The target was the CRISPR type III-B/RAMP module-associated protein Cmr5, from Thermoproteaceae.

Target sequence: MTSWLERALACVEQIEKVCDRDARSAFRARARQIPSDIYYVGTAYALAVLAARSSERDIFGYRDVKEGISAICSSKLSKEDRGYALYGLCLVDALRALGVKADTLGDALREAERLGDLIDAELAEYVDWLKKLAEAKFERGE

Starting minibinder: EVIEVPPDEYPEGAVVRVRRLPDGRYRLEVEYEGRVWVYEADDADQIALYAYLALRYIVRRLGAPNVVIVSDRLRVPVE

Predicted starting complex, target first:
């Protein structure tokens, strides 16, 4: 499996390449927020938050993370909703890379709850890289 | 049950048990320092994933020195 750093780079560099300043800033905001949600509550909660502010289709509908990022950033979603969709897409990419069943929101929620601390701990490195890379490359929004 | 002794570099202290249930599902039990993680799945690949994640957590986060694998047919790699 690709390292967590490489997977985080693939996500963030594609966002940098194809998304505008507002979408990049919105992603940065989620990259600073979601790690705490995972740590204090859990991955299932974080997935639910991401899907509620975007959609199941945006987060789970793409197998190629780069294709999904391009589609989200060329969509008519609001700035904030794009941030949630982009982050959710990258998080689901990580789940699928691990072999976790994540074809639908329901599948991902059941698996994240079942795995509990195991999946929260495994994703910690990935989401930390997403945060560090987003902070290094993207600006704070207004 | 068949017990396979791990290589010299496997840490001791964690016990992995996999067995097949009468209904054909797999049951995984991973035990370390009084904690037991229990998972069941229809698919051997899924149970192998659960074992892998549990062992990574136990070794990397909890510092387990060794793994003893107890399985009829399943081997779980340990880093």
């Amino acid at each position: 499996m690709t390292s967590w750093l490489e997977r985080a780079l693939a996500c963030v560099e594609q966002i940098e390449k194809v998304c505008d300043r507002d979408a990049r800033s919105a992603f940065r905001a989620r990259a600073r927020q979601i790690p705490s949600d995972i740590y204090y509550v859990g991955t299932a909660y974080a997935l639910a938050v991401l899907a509620a502010r975007s959609s199941e289709r945006d987060i789970f509908g793409y197998r190629d993370v780069k294709e999904g990022i391009s589609a989200i950033c060329s969509s008519k979603l609001s700035k904030e909703d794009r941030g949630y969709a982009l982050y959710g897409l990258c998080l689901v990419d990580a789940l699928r890379a691990l072999g976790v069943k994540a074809d639908t929101l329901g599948d991902a929620l059941r698996e994240a709850e079942r795995l509990g601390d195991l999946i929260d701990a495994e994703l910690a490195e990935y989401v930390d890289w997403l945060k560090k890379l987003a902070e290094a490359k993207f600006e704070r929004g207004e | 049950e068949v017990i396979e002794v791990p290589p010299d570099e496997y840490p001791e202290g964690a016990v992995v048990r996999v067995r097949r249930l009468p209904d054909g599902r797999y049951r995984l039990e991973v035990e370390y320092e009084g904690r037991v993680w229990v998972y069941e799945a229809d698919d051997a690949d899924q149970i192998a994933l659960y074992a892998y994640l549990a062992l990574r957590y136990i070794v990397r986060r909890l510092g387990a020195p060794n793994v003893v694998i107890v399985s009829d047919r399943l081997r779980v790699p340990v880093e």

All structures and binding outcomes here are computational predictions, not assay results.

The first step was R35H/Y50Q/L53I/R56I. On the binder's helix, Y50 hydrogen-bonded to target E111 and R114, L53 lay against target L115, L118 and E122, and R56 formed a salt bridge with that glutamate. Strand residue R35 grazed target D117. Together, the mutations greatly decreased predicted affinity. No reliable binding geometry emerged; losing the hydrogen bonds and the charge pair is a plausible cause, but no single mutation could be blamed.

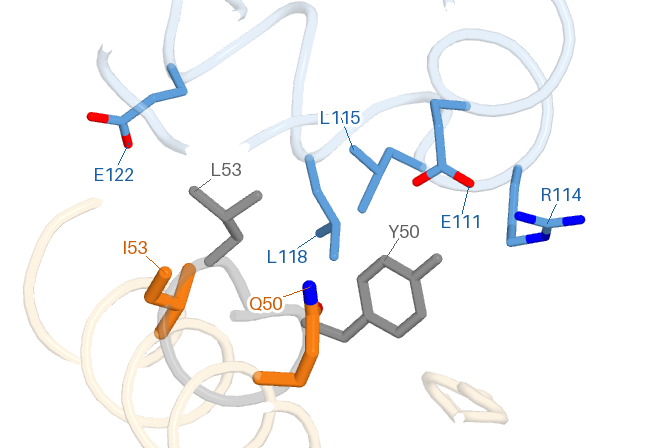
Y50Q and L53I overlaid on the earlier pose near target E111, R114, L115, L118 and E122, with old side chains gray, new ones orange and target residues blue. These views use one predicted model apiece and draw its polar contacts as dashes; some don't hold up in repeat predictions, and the text doesn't count them.

L49H/Y50D/A54L/R56K altered the same tyrosine and arginine, along with helix residues L49, which rested on target loop residues G99 and V100, and A54, which brushed target L118. The variant showed a large loss in computed affinity and could not be placed with confidence. An aspartate near target E111 may have introduced charge repulsion.

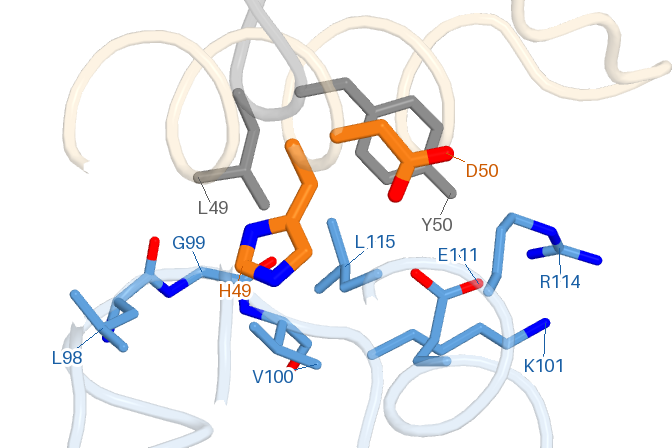
Y50D and L49H overlaid on the earlier pose near target G99, V100, E111 and R114.

In R35H/W37L/A54F/R56K, binder R35, W37 and A54 had only skimmed target D117 or L118, while R56 had supplied the salt bridge. Modelled affinity was far lower than that of the running best, and the complex was uncertain. Lysine kept the charge but has a shorter reach, and phenylalanine may have been too bulky for an alanine's space.

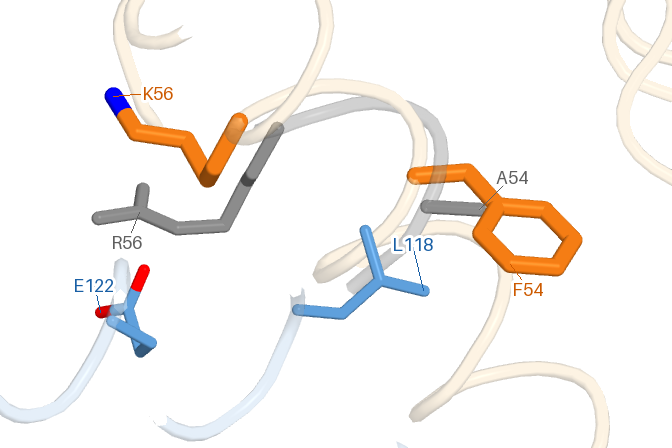
R56K and A54F with target L118 and E122.

R35G/L53Y removed the binder side chain that grazed target D117 and put an aromatic ring where leucine had met target L115, L118 and E122. The binder's predicted hold was weaker, with no dependable placement. The ring may have crowded the target helix, or glycine may have loosened the binder's strand.

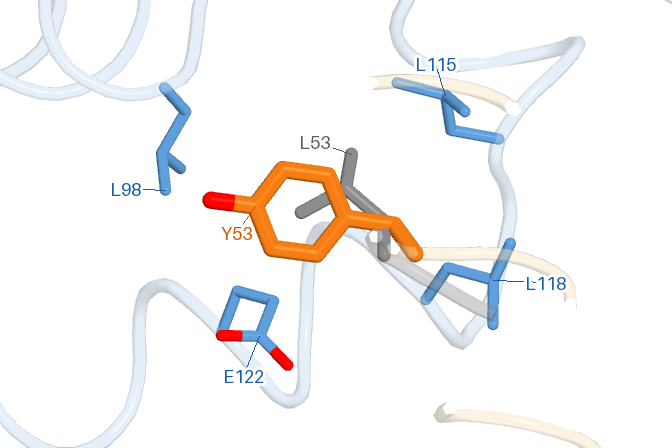
L53Y with target L98, L115, L118 and E122.

The binder was next changed by L49Y/Y50K, at the leucine on target G99 and V100 and the tyrosine bonded to target E111 and R114. What followed was a severe impairment of predicted binding. New contacts could not be assigned, but lysine lacks the ring's flat surface and might be repelled by target R114.

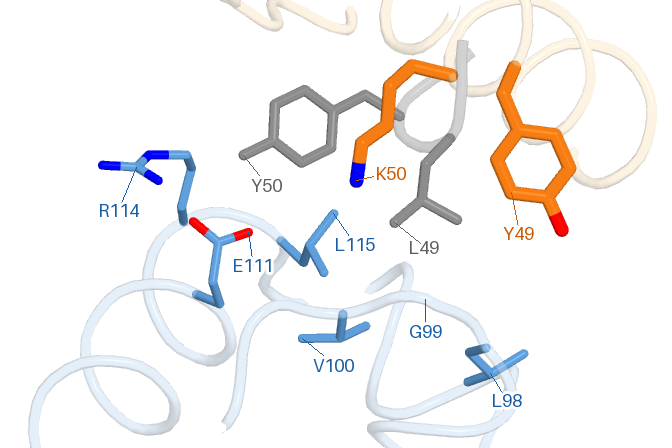
Y50K and L49Y overlaid on the earlier pose near target G99, V100, E111 and R114.

V38I/A54V/Y57R/V59I replaced helix residue Y57, which covered target D117, L118 and A121. It also enlarged A54, beside target L118, and two valines without stable target contacts. Computed binding fell far short of the running best, and the binder's position was unresolved. A flexible, charged arginine was perhaps a poor substitute for a ring over this partly nonpolar patch.

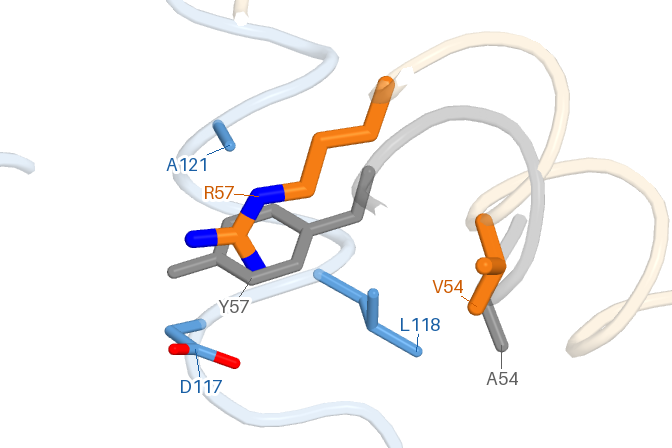
Y57R and A54V with target D117, L118 and A121.

Y50N/Y57G took away two binder rings, one over target R114 and L115, the other over target D117, L118 and A121. The change sharply decreased expected affinity and left no trustworthy complex. Such small residues probably could not replace the surface that the tyrosines had buried, and glycine also tends to destabilize helices.

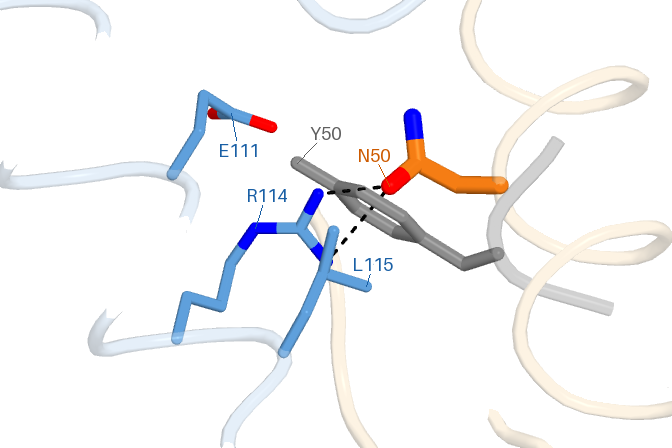
Y50N with target E111, R114 and L115.

R35N/W37F/L49S/A54K changed three binder residues in light contact with target D117 or L118, plus the leucine on the target loop. The prediction was a large loss in affinity, again without a settled geometry. One possible cost was placing lysine's charge beside nonpolar target L118. The starting design remained the running best.

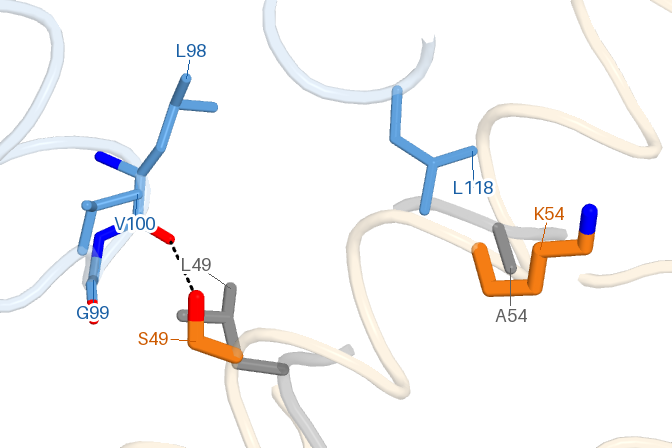
L49S and A54K with target L98, G99, V100 and L118.

V59L/D72E made conservative swaps in the binder's helix and a loop, at residues with no lasting target contact. Predicted affinity was far higher, and the variant became the running best. Neither new residue engaged the target steadily, so the contacts did not explain the gain.

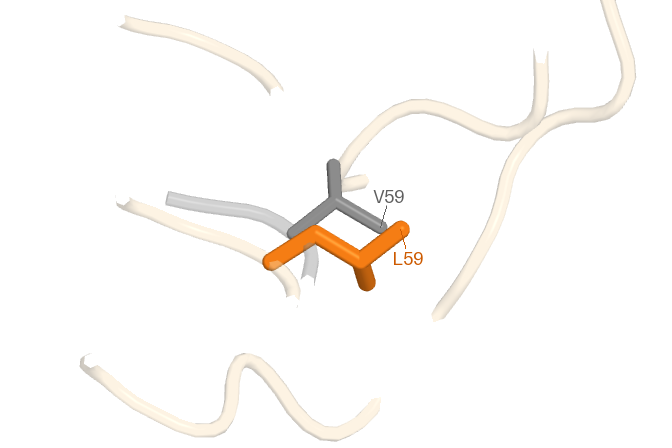
V59L, with no target residue close enough to draw.

Q46Y replaced a helix glutamine that hydrogen-bonded to target E111. The modelled hold on the target was weaker, and the mutation was dropped. Tyrosine leaned on E111 without that bond, while binder Y50 lost its own bond to E111 and its packing against target R114, and binder L49 lost contact with target G99. The larger side chain apparently disturbed its neighbors.

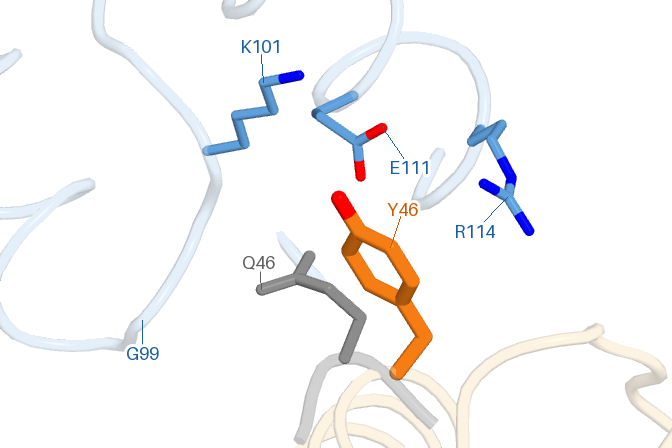
Q46Y with target G99, K101, E111 and R114.

Y39L/Q46W changed that glutamine together with strand residue Y39, which lay against target R114 and L118. A large impairment of predicted binding followed. Tryptophan hydrogen-bonded to target E111 and touched R114 and L115, yet binder L39 hardly reached R114. Binder Y50 gained contact with target L118 but again lost its E111 bond and R114 packing. The added contacts seemingly could not repay the disruption of existing ones.

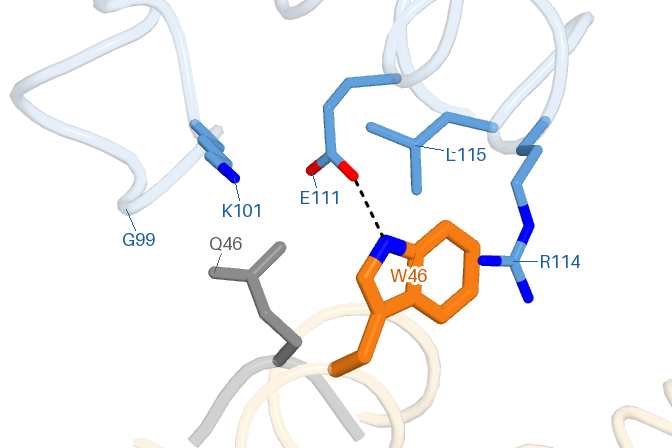
Q46W with target E111, R114 and L115.

A54V/Y57F enlarged the alanine beside target L118 and removed the hydroxyl from the ring over target D117, L118 and A121. Computed binding roughly paralleled the running best, which was retained. Valine now packed against L118, and phenylalanine preserved the tyrosine's contacts. This suggested that the ring mattered more than the hydroxyl at binder position 57, and that A54V was not the main problem in the earlier variant containing Y57R.

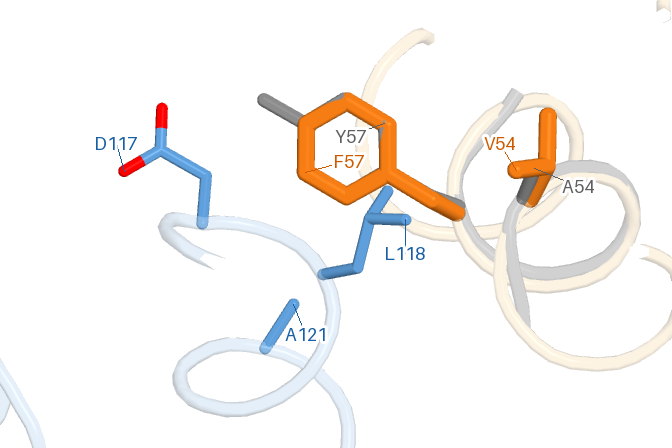
Y57F and A54V with target D117, L118 and A121.

L49T put a small polar residue where leucine, in the running best, touched target L98, G99 and V100. The change increased predicted affinity and was carried forward. Threonine stayed against G99 and V100 and added a hydrogen bond to the G99 backbone. Elsewhere, binder Y39, Y50 and L53 gained packing against target L115, E111 and L98, respectively. Loops often leave backbone groups exposed, and a short hydroxyl-bearing side chain probably satisfied one while letting the helix settle closer.

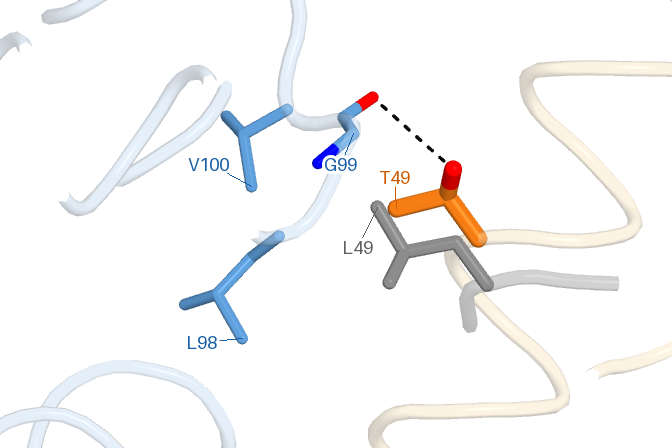
L49T with target L98, G99 and V100.

Y10V changed a binder strand residue with no persistent target contact. Computed affinity showed essentially no change, and the mutation was not kept. Valine made no steady contact either, and although binder Y50 lost its packing against target R114, that alone appeared to cost little.

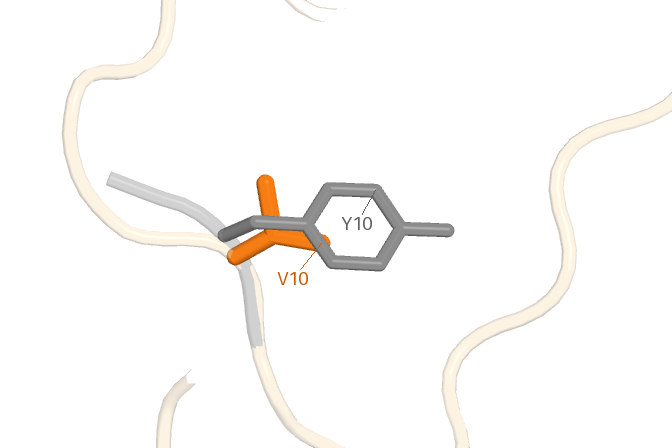
Y10V, with no target residue near enough to show.

In P7I/Y39F/R60K/V70A, only binder Y39 had consistently touched the target, at R114, L115 and L118. Expected affinity was higher, making this the running best. Phenylalanine kept those contacts, and the other new residues remained off the interface. Binder T49 gained a hydrogen bond to the backbone of target L98, and binder L53 exchanged target L118 for I119. A subtle reseating may have helped, though no one mutation could be credited.

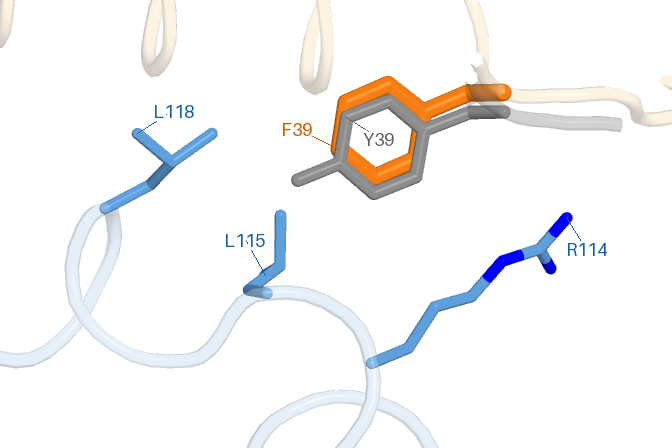
Y39F with target R114, L115 and L118.

F39Y/T49L restored two starting residues, where phenylalanine had met target R114, L115 and L118 and threonine had bonded to the backbone of target L98 and G99. The binder's predicted hold was much weaker, so neither reversion was kept. Leucine touched the loop without the hydrogen bonds, tyrosine no longer packed against L115, and binder L53 slipped from target L98 and I119 back to L118. Together with the isolated L49T step, this supported the value of bonding to the loop's backbone.

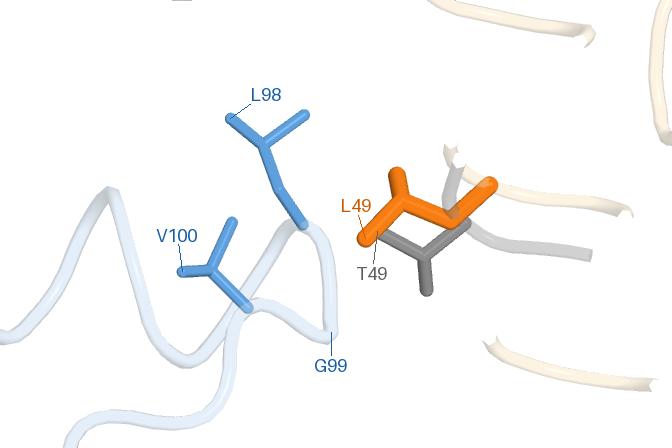
T49L with target L98, G99 and V100.

The binder was then changed by Y57N/R61Q, at the ring over target D117, L118 and A121 and the helix arginine resting on A121. Modelled binding was greatly impaired. Asparagine retained only L118, glutamine made no stable contact, and binder T49 lost its bond to target L98. New hydrogen bonds from binder K60 to the target A121 backbone and from binder N66 to target E125 apparently could not offset the lost packing.

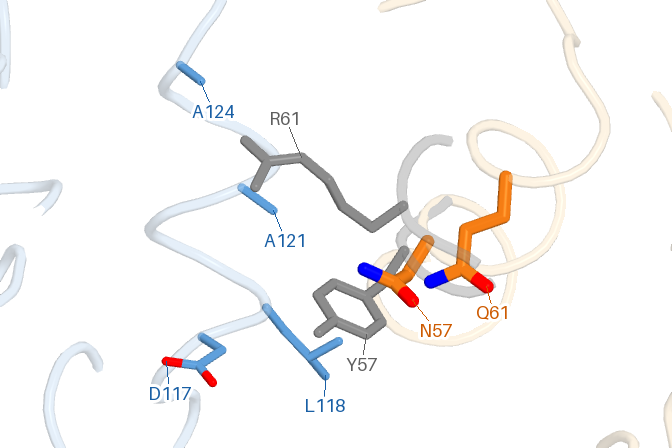
Y57N and R61Q with target D117, L118, A121 and A124.

Q46F/Y50F/A54V/R56K removed the hydroxyl from the tyrosine bonded to target E111 and R114 and swapped the arginine paired with target E122. It also enlarged binder Q46, by now only brushing target K101 and E111, and A54, beside target L118. Predicted binding fell far below the running best, with no reliable placement. Since A54V had been tolerated alongside Y57F, the missing hydroxyl, the bulk at position 46 and the altered salt bridge were likelier causes.

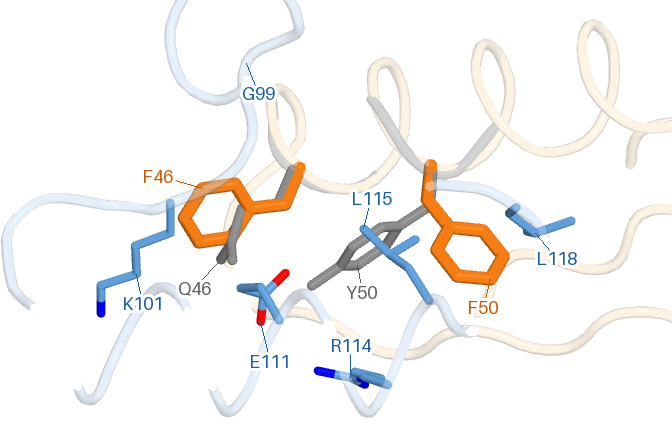
Y50F and Q46F overlaid on the earlier pose near target K101, E111, R114 and L115.

The best design overall carried P7I/Y39F/L49T/V59L/R60K/V70A/D72E. It had a confidently modelled interface and was predicted to bind far better than the start.

Final sequence: EVIEVPIDEYPEGAVVRVRRLPDGRYRLEVEYEGRVWVFEADDADQIATYAYLALRYILKRLGAPNVVIASERLRVPVE

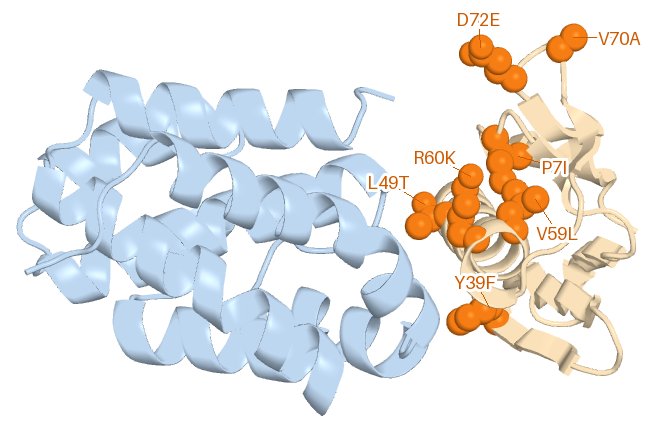
The whole final complex, with the target pale blue, the binder pale orange and side chains that differ from the start as orange spheres.

For this target, the predictions favored a binder that covered the helical surface around target L115 and L118 with nonpolar side chains: aromatic rings at binder positions 37, 39 and 57, with tyrosine or phenylalanine serving at 57, and leucine at 53. Around that patch they favored specific polar partners, namely threonine at 49 for the backbone of target L98 and G99, tyrosine at 50 for target E111 and R114, and arginine at 56 for target E122, with binder R61 resting on target A121. The case for threonine was the most direct, since positions 50 and 56 were only ever changed in combination. The V59L/D72E pair was also favored, although it lay outside the interface. The predictions argued against large aromatics at binder position 46, and against combinations that replaced binder Y50, L53 or R56 or removed the ring at 39 or 57.